# Minibinder design against a putative pre-16S rRNA nuclease

Target sequence: MATAEIEEIPALLKPGQTVAGLDLGTKTIGLAVSDLGLSFAHPRPVIKRVKFTIDAQVLLKALETDKVGVIVIGLPMNMDGTAGPRVQATRAFVRTMQPLTDLPFVFWDERLSTVAVERALIGMDVSRGKRADRIDSAAAAFILQGALDRLHMMRRNDYDAG

Starting binder: MKKILKILRKILELYQKIINSKAVQKVVKKYGKKEKADFLKKSIKEAKDEVEEMEKAEDDPDKDSVINMVFQTALLLYQLGKLIFLQ

The predicted pose of the binder on its target:
């Protein structure tokens, strides 16, 4: 499936489907899922990366369990607007996933959310082993929440005070 | 790091009190937000359970896990505000 734009998400969802958020790391894949009303993102346990074929299987199974119809994946642009190695790795991950699933991917620029601040504070000292598989991913949830908020602003067309 | 976890647990307990309060339950019922509220109640409980597991563990929690919980707690505050005031 080719990548989609955020505006296309409502048309791509079937009744009862949710949206997932992904945060691709070197050692983990952060995952979050939306409610059915596309209002709130909730984190899911991170997926520990072993190798692509295993990681993809675990991810697709998790997405099926939550009835996901669209995947929003964070695009970790440098703050100066350049695409560094993490952006290239993210795009490559999506390209290798595309033959394995019909689910559309939507890139989300991480500079548009608080995830950039979280990344600056979380160091390279990711918990080794057992504790990593118990962490619900805040970064993935922020990525997804940003996308959900964008969708709601596009659909509401009002001046409602929050 | 265990001090921070204790603070987060108390904050999450406060979120539970707020979302279960009569005032918030009234807003939820008036505007038909029951499914949104139930989703967020579950999110708050899961975050609190995660913090409690980290508090009870014999090993000190790693920095990244604690920062992750700080950001989850901040996100939940944002979502709670949306539940109560947005619409």
């Amino acid at each position: 499936m080719a990548t989609a734009e955020i505006e296309e998400i409502p048309a791509l969802l079937k009744p009862g489907q949710t949206v997932a958020g992904l945060d691709l790391g070197t050692k983990t894949i952060g995952l979050a899922v939306s409610d059915l009303g596309l209002s709130f993102a909730h984190p899911r346990p991170v997926i520990k990366r072993v190798k692509f074929t295993i990681d993809a299987q675990v991810l697709l199974k998790a997405l099926e369990t939550d009835k996901v119809g669209v995947i929003v994946i964070g695009l970790p642009m440098n703050m100066d607007g350049t695409a560094g190695p993490r952006v290239q790795a993210t795009r490559a991950f999506v390209r290798t996933m595309q033959p394995l699933t019909d689910l559309p991917f939507v890139f989300w620029d991480e500079r548009l959310s608080t995830v950039a601040v979280e990344r600056a504070l979380i160091g390279m000292d990711v918990s080794r082993g057992k504790r990593a598989d118990r962490i619900d991913s805040a970064a993935a949830a922020f990525i997804l929440q940003g996308a959900l908020d964008r969708l709601h602003m596009m659909r509401r067309n009002d001046y409602d005070a929050g | 790091m265990k001090k921070i976890l204790k603070i987060l647990r108390k904050i999450l307990e406060l979120y539970q009190k707020i979302i279960n309060s009569k005032a918030v339950q009234k807003v939820v019922k008036k505007y038909g937000k029951k499914e949104k509220a139930d989703f967020l109640k579950k999110s708050i409980k899961e975050a609190k359970d995660e913090v409690e597991e980290m508090e009870k563990a014999e090993d000190d929690p790693d920095k990244d896990s604690v920062i992750n919980m700080v950001f989850q707690t901040a996100l939940l505050l944002y979502q709670l505000g949306k539940l109560i005031f947005l619409q």

All structures and outcomes here are computed predictions, untested by experiment.

## Mutant 1

In simulations, L40T + M54F + D64E + N68Q is predicted to bind less favorably than its parent, the starting binder. Thr40 in helix 3 only grazes target Phe40, loop residue Glu64 lacks aspartate's hydrogen bond to the target Val126 backbone, and Gln68 in helix 4 loses one to the target Asp136 backbone. These losses may outweigh Phe54's new packing against target Arg131 and Ile135.

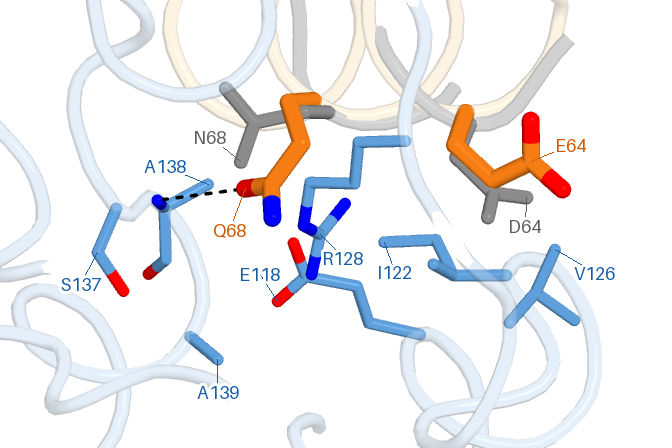
N68Q and D64E near target Ile122, Val126 and Ala138, with old side chains gray, new ones orange and target residues blue. Dashes in these pictures mark polar contacts in a single prediction; the description keeps to bonds found in a majority of the models.

## Mutant 2

For F71V, predicted affinity declines. Phe71 in helix 4 covers target Val117, Glu118, Leu121 and Phe142, whereas valine reaches only Ala138 and Phe142, and the binder shifts. This largely hydrophobic patch seems to need a bigger side chain.

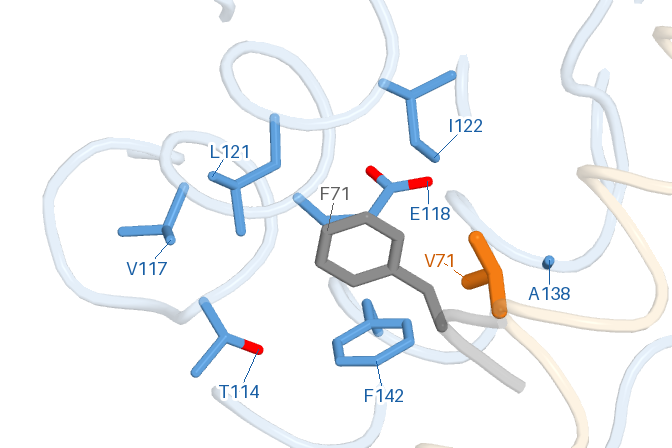
F71V with target Val117, Glu118, Leu121 and Phe142.

## Mutant 3

D64P is predicted to leave the binder holding the target more tightly, and the mutant becomes the parent. Asp64 touched target Ile122 and Val126. In a shifted pose, Pro64 lies against target Ile135 and makes a backbone hydrogen bond to Arg134, while binder Ser65 gains hydrogen bonds to target Asp136. Proline restricts the backbone and may hold the loop in a shape that suits this site.

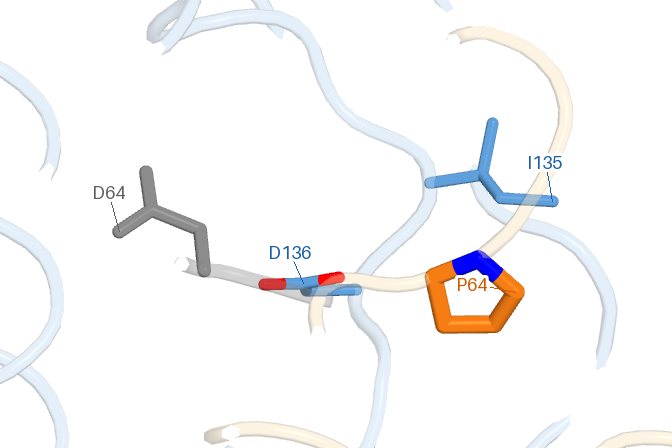
D64P near target Ile135 and Asp136, with the old binder overlaid on the new pose.

## Mutant 4

Introduced into the parent, S65Y produces a predicted loss in binding. Tyrosine reaches target Lys130, Arg131 and Ile135 but gives up serine's hydrogen bonds to Asp136, and binder Asn68 loses contact with that aspartate too. A small hydroxyl side chain apparently fits this loop position better.

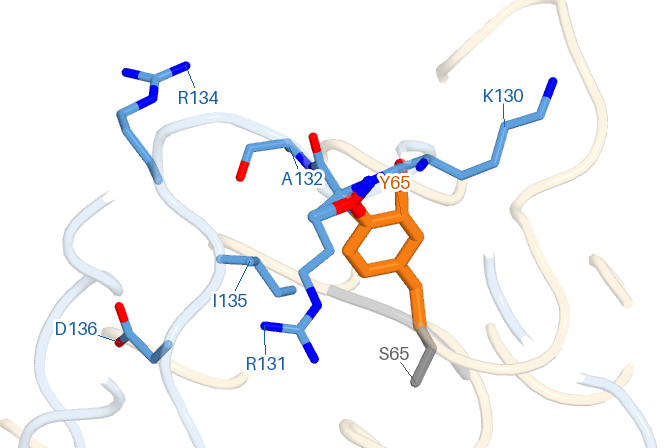
S65Y with target Lys130, Arg131, Ile135 and Asp136.

## Mutant 5

E46D is predicted to preserve affinity and is not carried forward. The shorter acid in helix 3 still hydrogen-bonds to target His42 and also packs against it, so either length seems to serve.

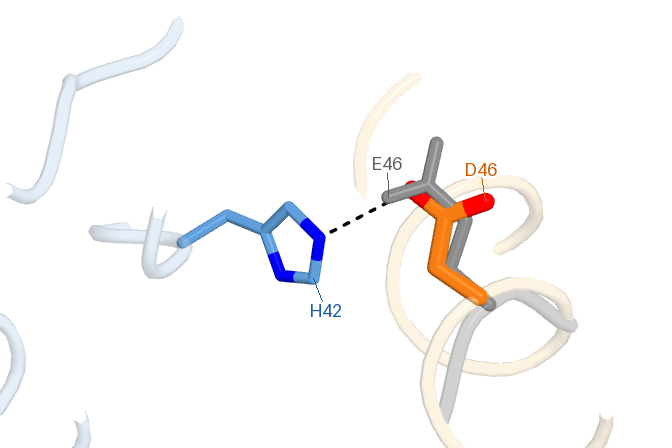
E46D beside target His42.

## Mutant 6

In simulations, E35Q is predicted to bind about as favorably as the parent, which stays unchanged. Glutamine in helix 3 removes a negative charge near target Asp35 but loses glutamate's hydrogen bond to the target Leu36 backbone. The effects may cancel.

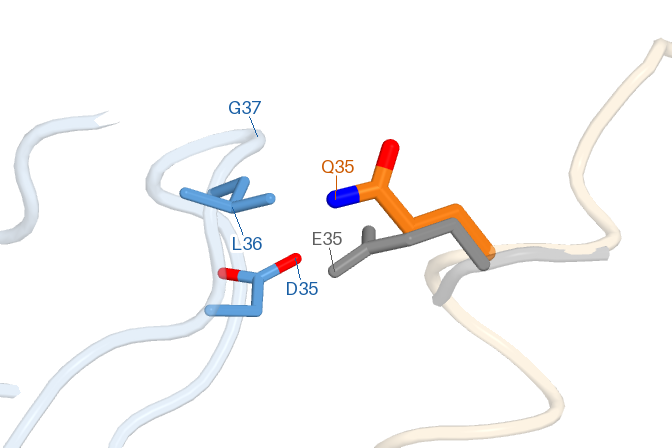
E35Q with target Asp35, Leu36 and Gly37.

## Mutant 7

For E35D + K36Q + L75F + L83F, predicted affinity falls sharply. Binder Asp35 has no stable contact, Gln36 loses lysine's hydrogen bond to target Ser39, and Ser65 lets go of target Asp136. Both new phenylalanines in helix 4 touch the same residues as the leucines did, so their bulk adds no partners. No single mutation can be blamed.

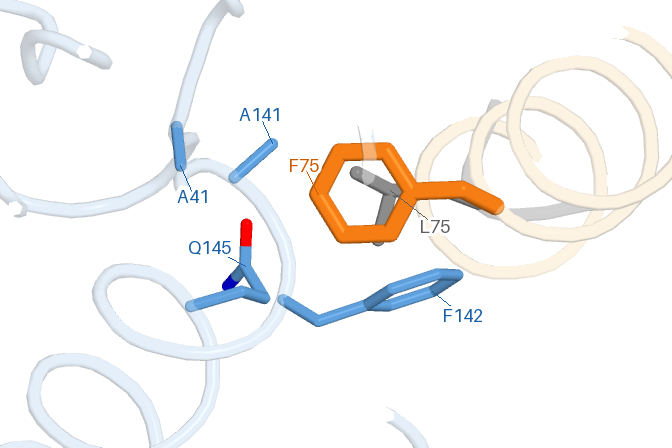
L75F with target Ala141, Phe142 and Gln145.

## Mutant 8

K63Y + S65G + Q72M + L75M probably weakens binding, according to the prediction. Met75 keeps leucine's partners and Met72 adds target Ala138. However, the pose shifts, and loop residues Tyr63 and Gly65 lose the hydrogen bonds to target Arg134 and Asp136, a plausible cause of the decline.

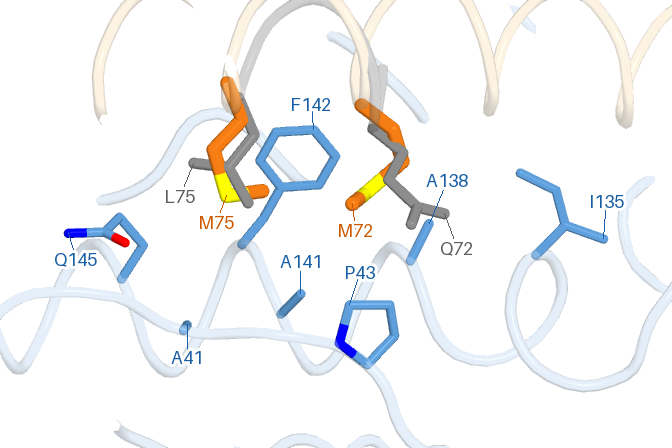
L75M and Q72M with target Pro43, Ala138, Ala141 and Phe142.

## Mutant 9

S43I + D59F + Q79V + L83M produces a large predicted loss in binding, with no reliable docking arrangement. In the parent, Ser43 hydrogen-bonds to target His42, Asp59 forms a salt bridge with target Arg134, and Gln79 hydrogen-bonds to target Ala41 and Gln145. Their hydrophobic replacements cannot make such side-chain bonds, which may explain the result.

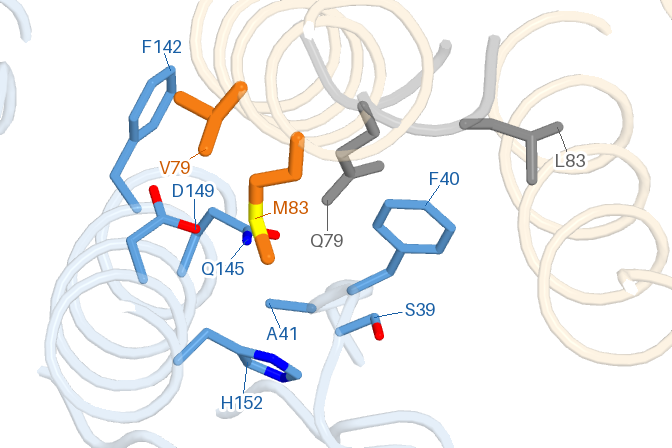
Q79V and L83M near target Phe40, Ala41 and Gln145, with the mutant overlaid on the parent's pose.

## Mutant 10

E35A + L40E + S43A + N68S is predicted to lower affinity greatly, and its placement is uncertain. It puts a charge where leucine packed against target Phe40, removes the hydroxyl facing target His42, and shortens the residue that bonded to the target backbone at Ser137 and Ala138. Any of these could contribute.

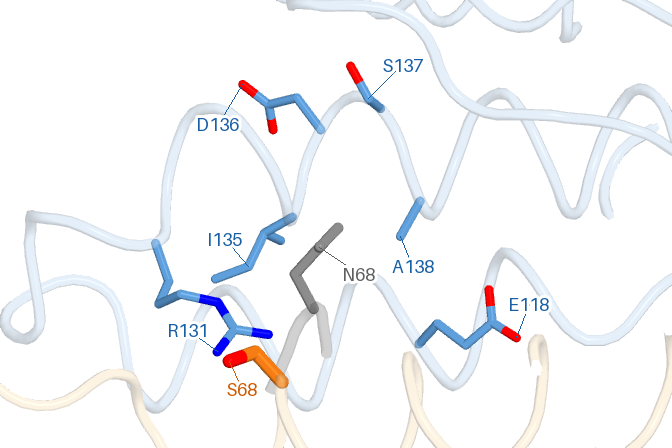
N68S with target Asp136, Ser137 and Ala138.

## Mutant 11

In simulations, K63Y + S65K + N68Y + F71M is predicted to bind far less favorably than the parent. The binder shifts, and Tyr63 and Lys65 make no lasting contact. Tyr68 trades asparagine's hydrogen bonds for packing on target Pro43 and Ala138, while Met71 retains target Leu121 and Phe142. The extra packing seems a poor substitute for the polar bonds along target Arg134 to Ala138.

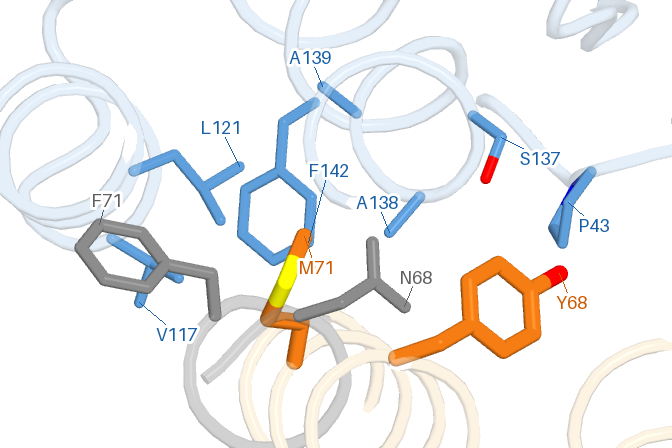
F71M and N68Y with target Pro43, Leu121, Ala138 and Phe142.

## Mutant 12

For E35Q + K42G + E58D + Q72I, predicted affinity improves, making this mutant the new parent. Ile72 in helix 4 packs against target Pro43 and Ala138, nonpolar partners of which glutamine touched only the proline. Gln35 rests on target Asp35 and Leu36, and binder Ile67 gains target Asp125. Binder positions 42 and 58 have no stable contacts before or after. E35Q alone was neutral, so Ile72 is a plausible contributor, though its effect is not isolated.

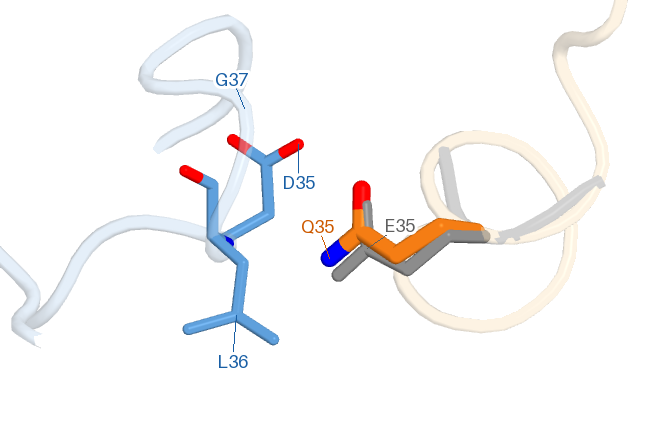
E35Q with target Asp35, Leu36 and Gly37.

## Mutant 13

D59Y + K63D + Y78S + Q79S is expected to leave the binder holding the target much less tightly. The pose shifts, and the loop loses its bonds to target Arg134, Asp136 and Lys48. In helix 4, the serines appear too short to replace the hydrogen bonds from Tyr78 to target Asp149 and from Gln79 to target Ala41 and Gln145.

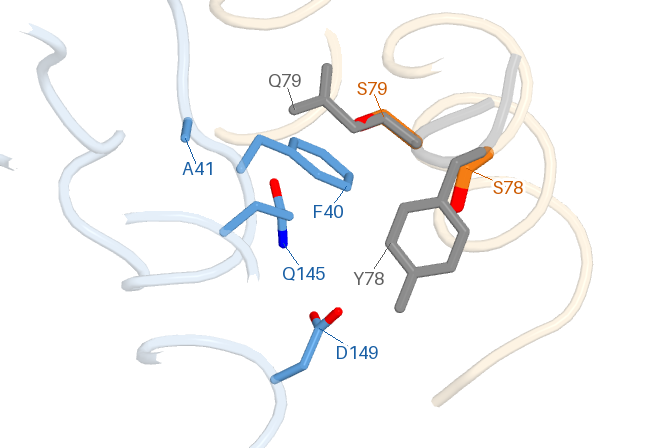
Q79S and Y78S with target Phe40, Ala41, Gln145 and Asp149.

## Mutant 14

Introduced into the parent, Q35D + E52K + P64D + I72Q produces a predicted loss in binding. Binder Asp35 and Lys52 have no stable contacts, and Gln72 gives up target Ala138. Asp64 returns to target Ile122 as the pose shifts, and the salt bridges from Asp59 and Asp62 to target Arg134 and Lys48 disappear. This fits the idea that proline organizes the loop.

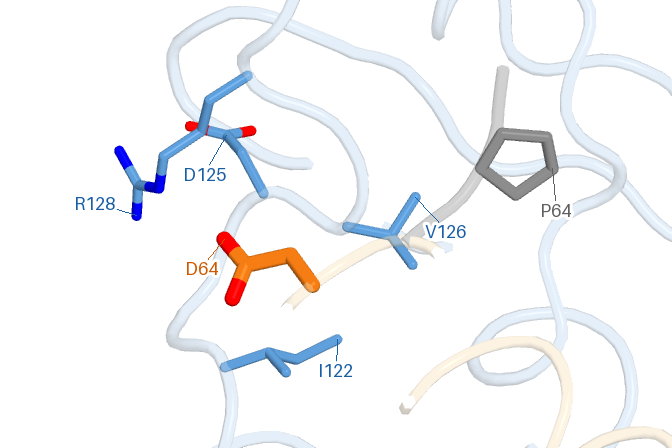
P64D near target Ile122 and Val126, with the old binder overlaid on the new pose.

## Mutant 15

L40Y is predicted to lower affinity. Like leucine, tyrosine packs against target Phe40, but binder Lys36 loses its contact with that ring. Crowding is possible, although the contacts do not settle the cause.

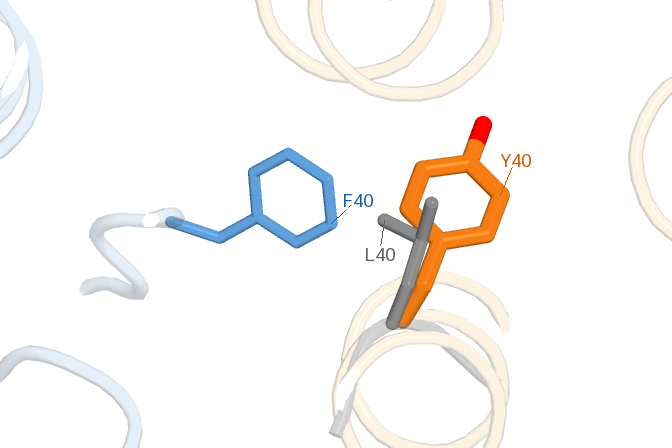
L40Y beside target Phe40.

## Mutant 16

In simulations, D60Y is predicted to bind less favorably than the parent. Asp60 made a backbone hydrogen bond to target Arg134, whereas tyrosine merely brushes target Arg131. Binder Asp59 and Lys63 also release Arg134, and Asp62 loses target Lys48. Despite a new salt bridge from Glu53 to Arg134, the bulky ring seems to unsettle the loop.

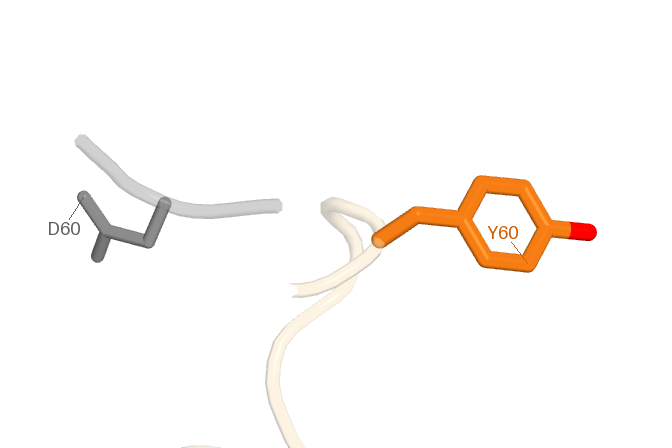
D60Y, with the old binder overlaid on the new pose and no target residue close enough to show.

## Mutant 17

For Q35D + D59E + N68Q + Q79I, predicted affinity drops steeply, and no dependable pose emerges. Isoleucine cannot reproduce Gln79's hydrogen bonds, and the longer Glu59 and Gln68 may misalign with target Arg134 and the Ser137 backbone. These remain untested explanations.

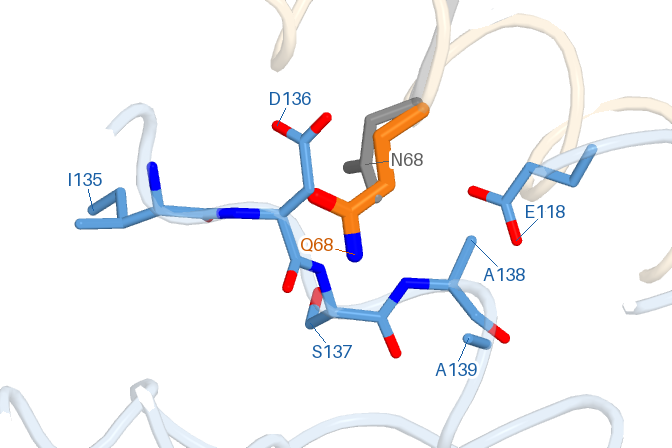
N68Q near target Asp136, Ser137 and Ala138, with the mutant overlaid on the parent's pose.

## What the target favors

The best design is mutant 12, carrying E35Q + K42G + E58D + D64P + Q72I. It has a confidently modelled interface and is predicted to bind far better than the starting binder.

Final sequence: MKKILKILRKILELYQKIINSKAVQKVVKKYGKKQKADFLKGSIKEAKDEVEEMEKADDDPDKPSVINMVFITALLLYQLGKLIFLQ

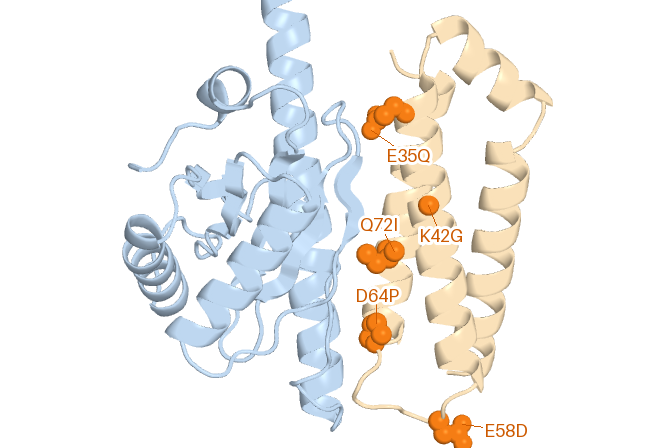
The final complex, with the target pale blue, the binder pale orange and side chains changed from the start as orange spheres.

In helix 4, the predictions favor a large hydrophobic Phe71 against target Val117, Leu121 and Phe142, flanked by nonpolar Ile67, Ile72 and Leu75. Polar residues complete this face: Asn68 bonds to the target backbone, Gln79 to target Ala41 and Gln145, and Tyr78 and Lys82 to target Asp149. Apart from Phe71, the evidence comes from contacts and combined mutations.

In the preceding loop, they favor rigid Pro64, small polar Ser65 facing target Asp136, and Asp60, with acidic Asp59 and Asp62 pairing with target Arg134 and Lys48. In helix 3, Phe39 and Leu40 pack against target Phe40, while Ser43 and either acid at position 46 hydrogen-bond to target His42.

The predictions argue against shrinking Phe71, placing tyrosine at binder positions 40, 60 or 65, and trading the hydrogen bonds of Asn68 and Gln79 for hydrophobic bulk.